# Side-chain replacements in a minibinder against ProQ

The target is the RNA chaperone ProQ.

Target sequence: MDSRISEILKQDIEKLSGRSKAEIPKSEALRIVREVWPHLFRISEPAPLKIGIHKEMIAADQVPPMLIKIALRYFVEQERYLEALKEGALRIDSHGKYAGRVTLREAVGAEMALYRKQQRKLTGSTCDNREFIGRLRVVQ

Starting binder sequence: MSNKLYEFEFRLGGRYIEVVLQNGKIIKVKVDGEPVDLSEEEREALEEYVKFMMRKNGPYIEVEVVSQ

The two are predicted to dock like this:
Amino acid sequence: MDSRISEILKQDIEKLSGRSKAEIPKSEALRIVREVWPHLFRISEPAPLKIGIHKEMIAADQVPPMLIKIALRYFVEQERYLEALKEGALRIDSHGKYAGRVTLREAVGAEMALYRKQQRKLTGSTCDNREFIGRLRVVQ
Amino acid sequence: MSNKLYEFEFRLGGRYIEVVLQNGKIIKVKVDGEPVDLSEEEREALEEYVKFMMRKNGPYIEVEVVSQ
Repeated sequence: MDSRISEILKQDIEKLSGRSKAEIPKSEALRIVREVWPHLFRISEPAPLKIGIHKEMIAADQVPPMLIKIALRYFVEQERYLEALKEGALRIDSHGKYAGRVTLREAVGAEMALYRKQQRKLTGSTCDNREFIGRLRVVQ
Repeated sequence: MSNKLYEFEFRLGGRYIEVVLQNGKIIKVKVDGEPVDLSEEEREALEEYVKFMMRKNGPYIEVEVVSQ
């Protein structure tokens, strides 16, 4: 089973072995991790991941922990992933089973992160473009 | 001192949210038109969001003076 991790993938991992975090390209780390767990790291329609999923991935002992950490950080910061973090959305574990839900605080954090990346993210994750509206009321 | 109430409405994750703030704290919340009770953590998250969006959008603010 482990021999089915391609020799090319093992060579790619070996090539990165010994490099510091700053020397490892983020896209390369994600590519490697995605070959081992393709169902977790779908680019077009990502699912929210289990909190602490890196522990499961490290325990599988197929990819060095540093690559897992780099890949996860890079993946979860992407706009398509942040768009999936809606309050109440189901999270998946490394086997694709449901493992918790996105909380309101997490959804707020994702929305603010999306706004920073897009500068025009004034609408929610839907097609509605409603503005942010405020009113002041003074009561004696 | 006069009490000031700030009212905001916006969408977050496809839900329509209305909040009322007094002294920087959310005192009322509606989600899709229905009043809800939030945990302290949820209230703090929405307060953070409102503050963030005010800095970025400069919301339209109307002044309304009411008696009693």

Every structure and binding outcome here is a prediction drawn from a modeled interface, not a measurement.

## Y6E/E7I/E41D

In the binder's first strand, Tyr6 rests on target Leu136, while Glu7 makes a backbone hydrogen bond to target Arg135 and a salt bridge to Arg137. Glu41, in the binder's helix, pairs with target Arg105.

Predicted affinity rises, and this mutant becomes the template, the design on which further replacements are made. Glu6 still touches Leu136, and Asp41 keeps the salt bridge. The pose shifts: Ile7's backbone bonds to Arg137, and binder Leu5 switches from Arg137 to target Val139. This new strand register may fit better, though no single replacement can take the credit.

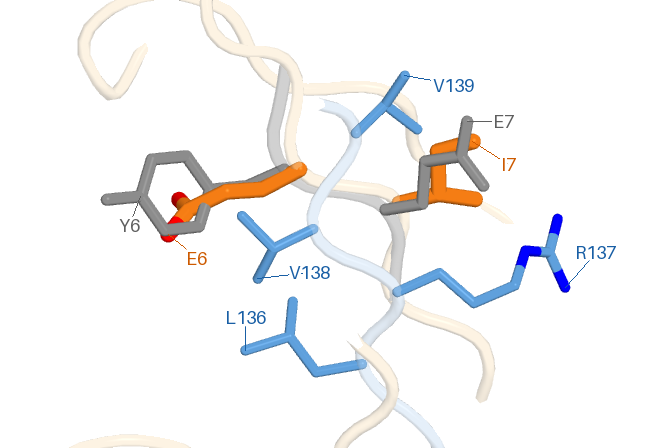
E7I and Y6E near target Leu136 to Val139, with the old binder laid onto the new pose, old side chains gray, new ones orange and target residues blue. Here and below, any dashes link polar atoms that lie close in one sampled model; a bond that most other predictions lack is treated as absent in the text.

## E6D/A45L/F52Y

Binder Glu6 touches target Leu136. In the helix, Ala45 lies against target Arg105, and Phe52 against target Met112 and Tyr115.

Predicted binding is far weaker, and the template stays. The mutant has no reliable placement on ProQ, so its contacts are unknown. A bulkier leucine or an added hydroxyl may disturb the helix's fit.

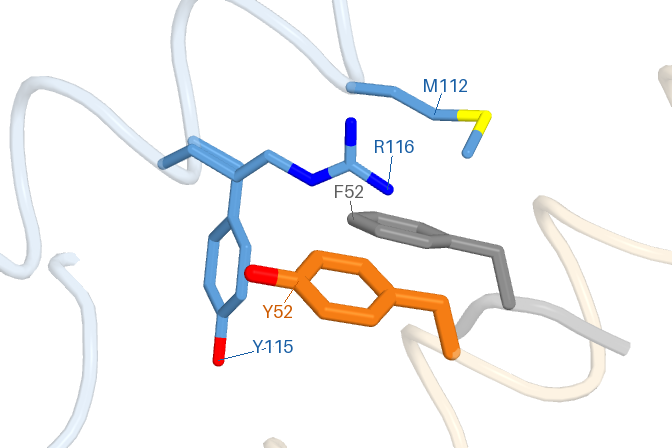
F52Y beside target Met112, Tyr115 and Arg116.

## I7E/E44Q/Y60F

Binder Ile7 pairs with the backbone of target Arg137, and Glu44 in the helix grazes target Arg105. Loop residue Tyr60 leans on target Arg130 and shares a backbone bond with Ile133.

Predicted affinity is about the same, so the template is kept. With Glu7 restored, the original register and Arg137 salt bridge return, while Gln44 and Phe60 only brush the target. Register alone therefore seems not to explain the earlier gain.

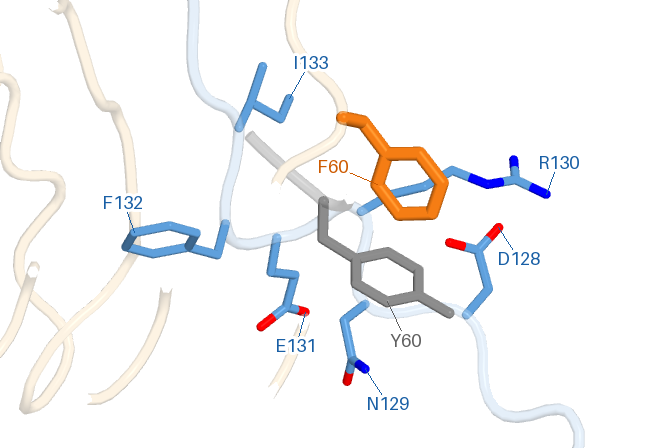
Y60F beside target Asp128 to Ile133.

## L12E/E62R/V66A

Leu12, in the binder's first strand, touches target Glu111. In its fourth strand, Glu62 contacts target Phe132, forms a salt bridge with Arg135 and makes backbone bonds to Gly134 and Leu136. Binder Val66 continues the pairing with target Val138 and Gln140.

The mutant underperforms badly in silico and is dropped, with no dependable pose. Repulsion is a plausible cause, since Glu12 would face a glutamate and Arg62 an arginine.

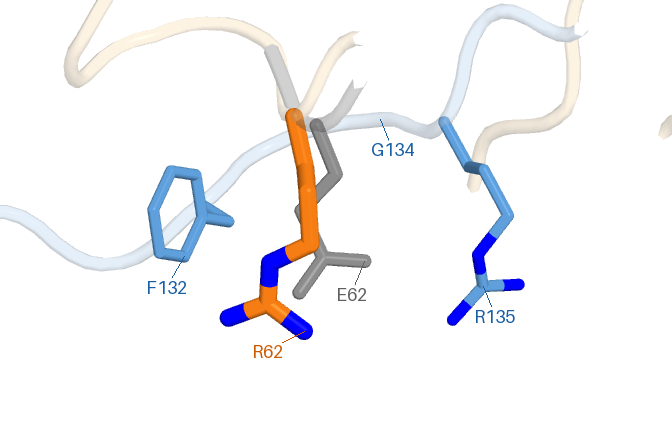
E62R laid onto the template's pose, near target Phe132, Gly134 and Arg135.

## E9Y

Glu9, in the binder's first strand, forms salt bridges with target Arg135 and Arg137 and a backbone bond with Arg135.

Predicted binding is essentially unchanged, and Glu9 stays. Tyrosine keeps the backbone bond and lies against Arg135, so packing may compensate for the lost charge pairs.

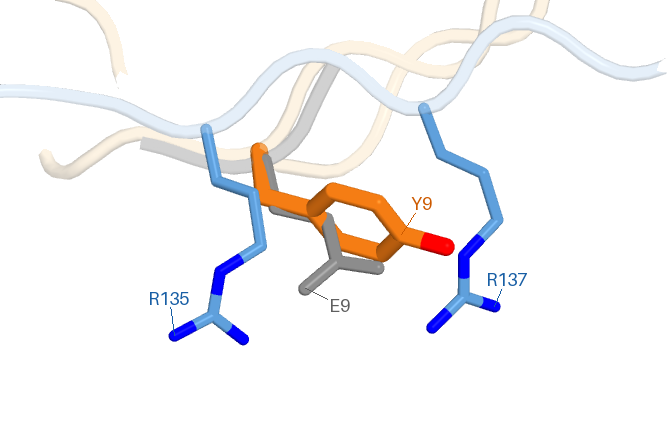
E9Y with target Arg135 and Arg137.

## L12F/E42R/F52I

Binder Leu12 meets target Glu111. In the helix, Glu42 touches target Leu104 and sits near the like-charged Glu87, while Phe52 covers target Met112 and Tyr115.

Predicted affinity falls sharply, leaving the template in place. No trustworthy pose emerges. Arg42 might relieve a repulsion, but reshaping two hydrophobic contacts could cost much more.

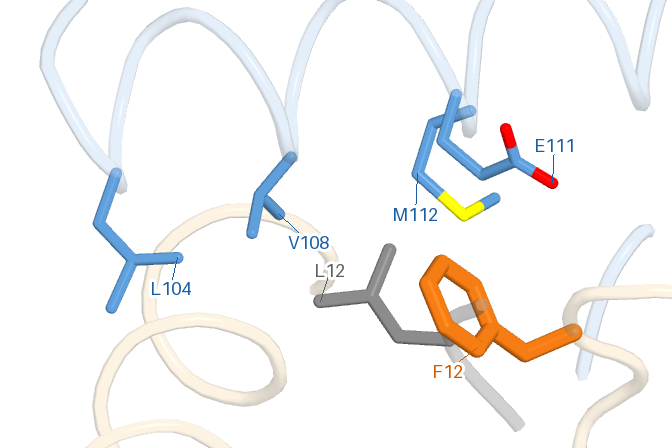
L12F among target Leu104, Val108, Glu111 and Met112.

## Y16K

Tyr16, in the binder's second strand, has no lasting contact with ProQ.

The replacement is expected to reduce affinity and is not kept. Lys16 makes no lasting contact either, so the contacts do not explain the loss.

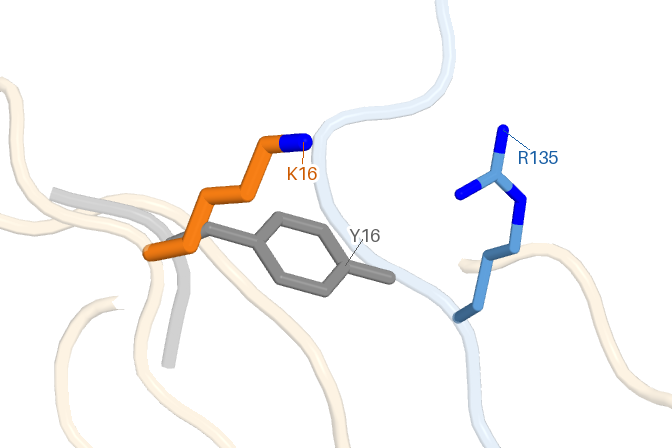
Y16K shown with target Arg135.

## F8Y/D41R/E62W

Phe8, in the binder's first strand, lies over target Gly134, Arg135 and Leu136. Binder Asp41 and Glu62 form salt bridges with target Arg105 and Arg135, respectively.

Predicted binding is much weaker, and the mutant, which cannot be placed with confidence, is set aside. Removing both acids probably hurts, particularly when one becomes a positive charge facing Arg105.

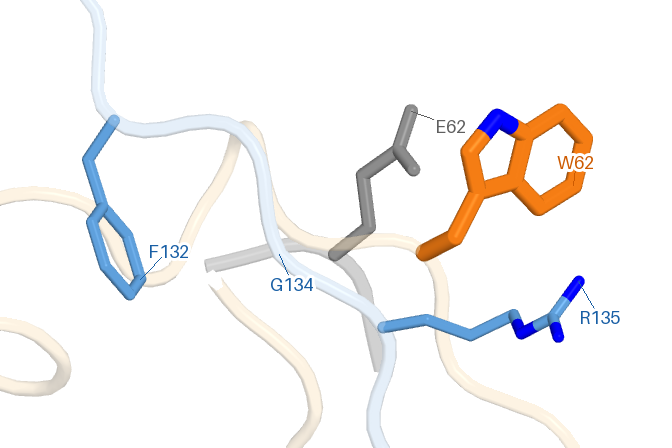
E62W near target Phe132, Gly134 and Arg135.

## A45S

Ala45 presents a methyl group from the binder's helix to target Arg105.

Predicted affinity falls steeply, so alanine stays. There is no reliable pose to inspect, but this lone replacement marks the position as sensitive. Serine is more polar and less inclined to form a helix, and either property could spoil close packing against the arginine.

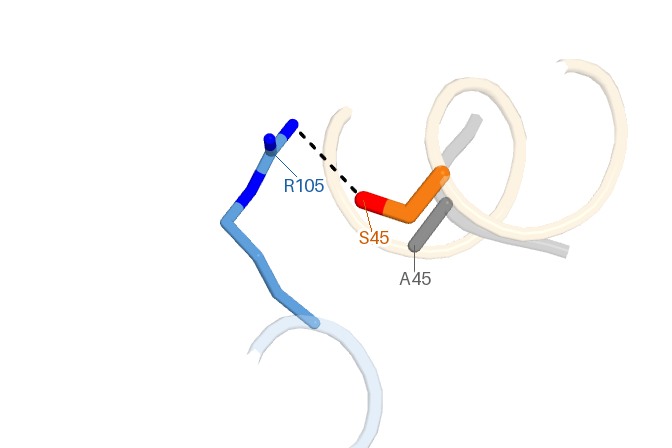
A45S beside target Arg105.

## D41E/Y60K/Q68L

Binder Asp41 pairs with target Arg105, and Tyr60 contacts target Arg130 and Ile133. The binder's terminal Gln68 makes a backbone bond to target Gln140.

The mutant roughly matches the template in silico and is not adopted. Glu41 keeps the salt bridge, suggesting that either acid serves. Lys60 pairs with target Asp128 and Leu68 touches target Val139, but losses elsewhere, including binder Glu9's bridge to target Arg135, may offset these additions.

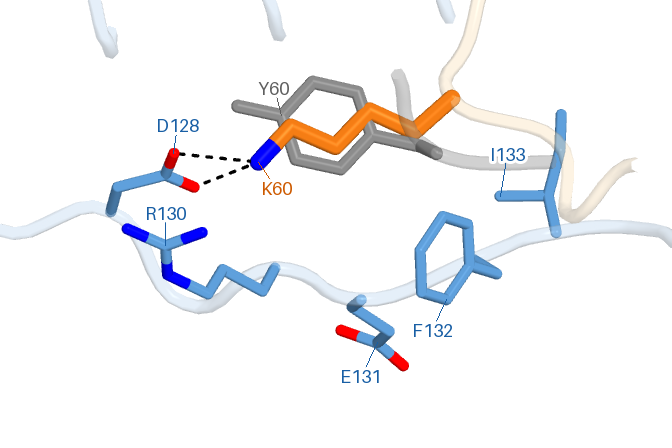
Y60K near target Asp128, Arg130, Phe132 and Ile133.

## G13S

Gly13, in the loop after the binder's first strand, only skims target Lys86 and Glu111.

Predicted binding is stronger, making this mutant the template. Ser13 settles against target Lys86 and Glu87 and hydrogen-bonds to the Glu87 backbone. A small polar side chain probably anchors a loop that glycine left loosely attached.

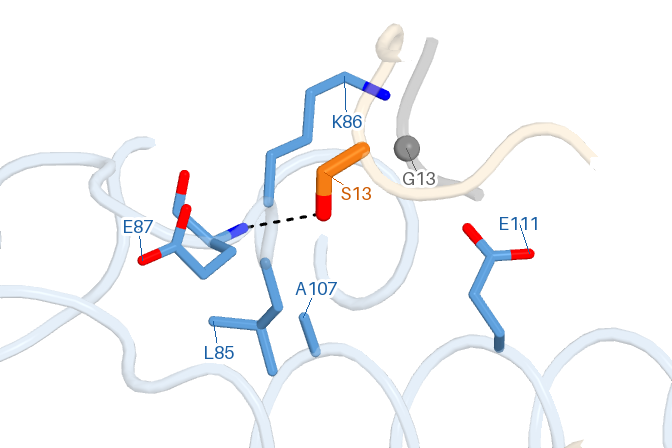
G13S near target Lys86, Glu87 and Glu111.

## L5I/L12F/F52R

In the binder's first strand, Leu5 pairs with the backbone of target Val139, and Leu12 touches target Glu111. Binder Phe52 rests on target Met112, Tyr115 and Arg116.

Predicted affinity falls a long way, and the template stands. No convincing pose is found. Arg52 would bring positive charge near Arg116, and Phe12 may crowd the target's helix. Both mutants containing L12F also replace Phe52, so the two effects cannot be separated.

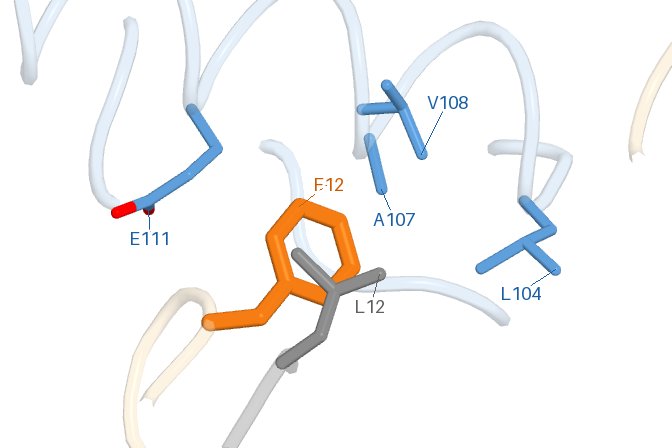
L12F with target Leu104, Ala107, Val108 and Glu111.

## F8Y/N23G/G58L

Binder Phe8 covers target Gly134 to Leu136, whereas loop residues Asn23 and Gly58 have no persistent target partners.

Predicted affinity holds about level, and nothing is carried forward. Tyr8 only grazes target Arg135, and the loop positions remain unengaged. Tyrosine seems tolerable at position 8, at least in this combination.

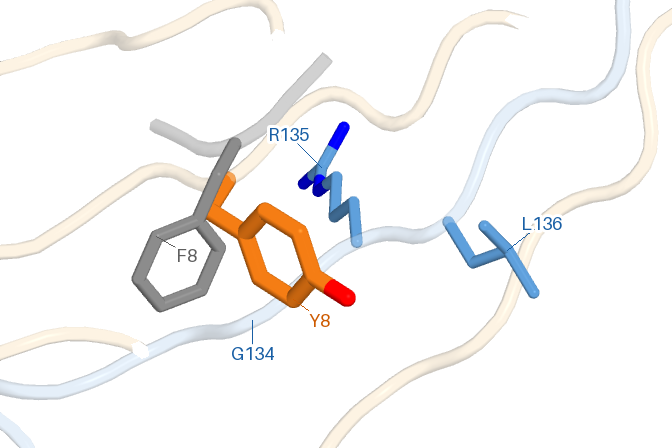
F8Y beside target Gly134, Arg135 and Leu136.

## M53K

Met53, late in the binder's helix, makes no consistent target contact in the template.

This replacement is expected to reduce affinity greatly and is discarded. Lys53 reaches target Ile133, while binder Asp41 and Leu46 lose their packing against target Arg105 and Leu104, respectively. A charge beside a hydrophobic side chain is likely costly and may unsettle the helix.

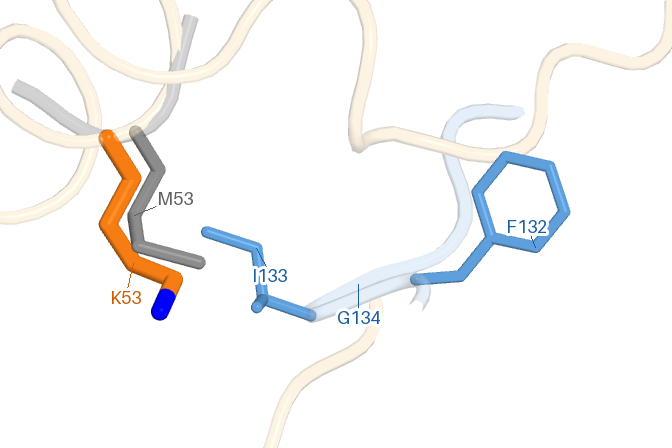
M53K near target Phe132, Ile133 and Gly134.

## S13T/I61E/V66I

Binder Ser13 holds target Lys86 and Glu87, and loop residue Ile61 touches target Gly134. Binder Val66 lies on target Arg137 while bonding to the Val138 and Gln140 backbones.

In silico, the mutant falls far short of the template, which is retained. Without a credible pose the cause is uncertain: Glu61 puts charge at a nonpolar contact, and the other replacements add bulk where space may be tight.

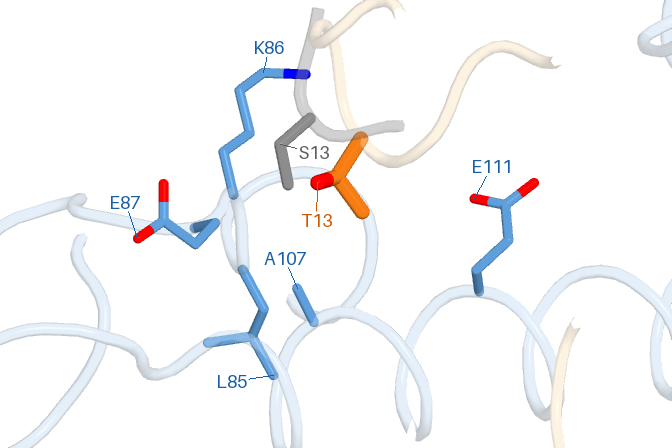
S13T near target Lys86, Glu87 and Glu111.

## D41S/Y60F/Q68Y

Binder Asp41 engages target Arg105 through packing, a hydrogen bond and a salt bridge. Tyr60 touches target Ile133, and Gln68 contacts target Val139 and Gln140.

Predicted binding is far weaker, so the template is unchanged. Ser41 keeps only the hydrogen bond, Tyr68 loses the backbone bond to Gln140, and Phe60 contacts target Arg130 and Ile133. The missing salt bridge is a likely contributor, though it is not tested alone.

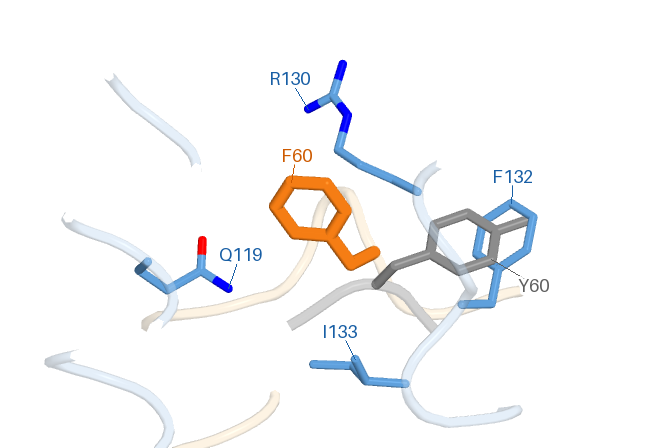
Y60F with target Gln119, Arg130, Phe132 and Ile133.

## F8Y/F10L/R11A

Along the binder's first strand, Phe8 lies over target Gly134 to Leu136, Phe10 brushes target Ile133 and Gly134, and Arg11 has no stable target partner.

Predicted affinity falls heavily, and the mutant is dropped. Tyr8 retains only Leu136, Leu10 grazes Ile133, and Ala11 stays unengaged. Because F8Y is tolerated in another mutant, suspicion falls on the other two replacements, perhaps through effects on the binder's own fold.

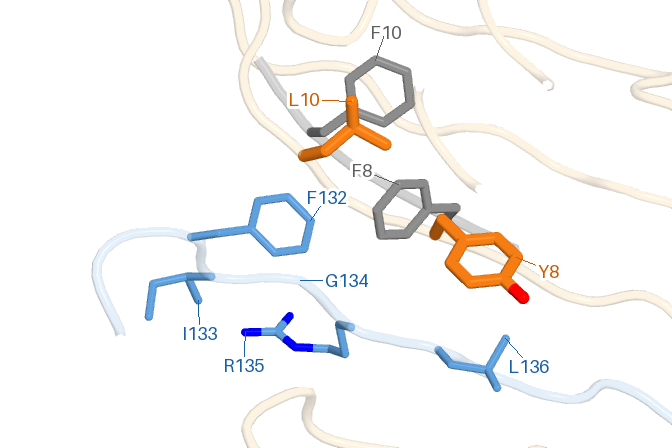
F8Y and F10L along target Phe132 to Leu136.

## M53L/Y60P/V65H

Binder Met53 lacks a regular target contact, and Tyr60 touches target Ile133. Val65, in the fourth strand, only skims target Val138 and Gln140.

The mutant outperforms the template in silico and takes its place. Leu53 rests on Ile133, Pro60 meets target Arg130 and Phe132 and makes a backbone bond to Ile133, and His65 lies against Val138. Leucine plausibly suits Ile133 where lysine does not, and proline may stiffen the loop, but their separate contributions are unknown.

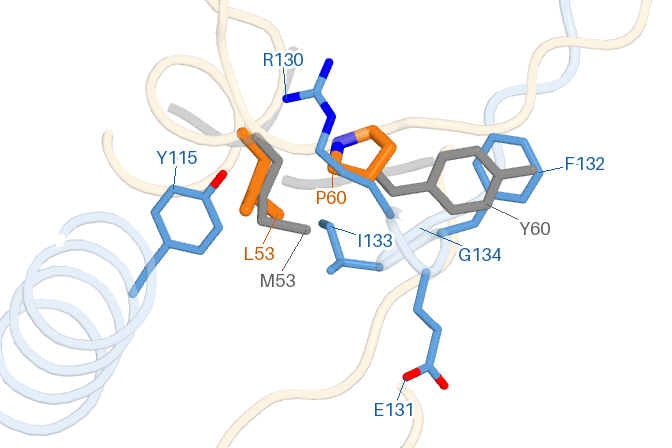
Y60P and M53L near target Tyr115 and Arg130 to Gly134.

## What ProQ wants from a binder

The best design overall carries Y6E/E7I/G13S/E41D/M53L/Y60P/V65H, and its predicted binding is far stronger than the starting design's, with a confidently modeled interface.

Final binder sequence: MSNKLEIFEFRLSGRYIEVVLQNGKIIKVKVDGEPVDLSEDEREALEEYVKFLMRKNGPPIEVEHVSQ

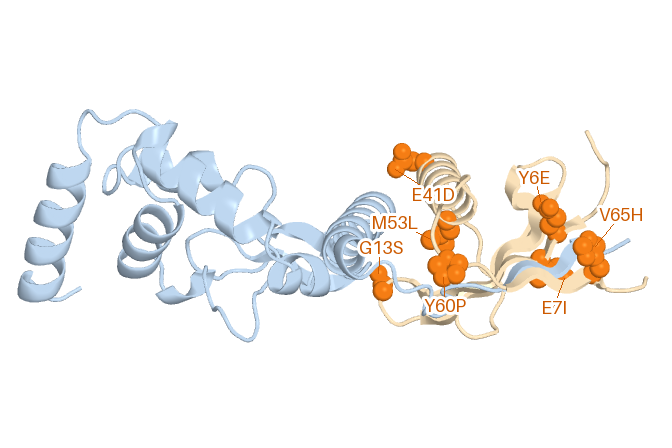
The whole final complex, with the target pale blue, the binder pale orange and side chains that differ from the start as orange spheres.

The predictions favor a binder whose strands pair with the target's stretch from Ile133 to Gln140. Binder positions 5, 7 and 9 supply backbone bonds on one side, and positions 60, 62, 64 and 66 on the other. Acids at 9, 62 and 64 complement target Arg135 and Arg137, although tyrosine serves about equally at 9.

On the binder's helix, they favor acids at 41 and 48 and alanine at 45, all facing target Arg105. The binder's aromatic Tyr49 and Phe52 cover the target's helix from Val108 to Tyr115, with binder Leu12 also against target Glu111. At the edges, the favored design has serine at 13 to bond with the target's Glu87 backbone, and nonpolar Leu53, Pro60 and Ile61 around target Ile133.

The clearest replacements to avoid are serine at 45, lysine at 53 and, less severely, lysine at 16, since each lowers predicted affinity on its own. With less certainty, the combined replacements argue against removing the acids at 41 and 62, replacing Leu12 or Phe52, or putting a charge at 61.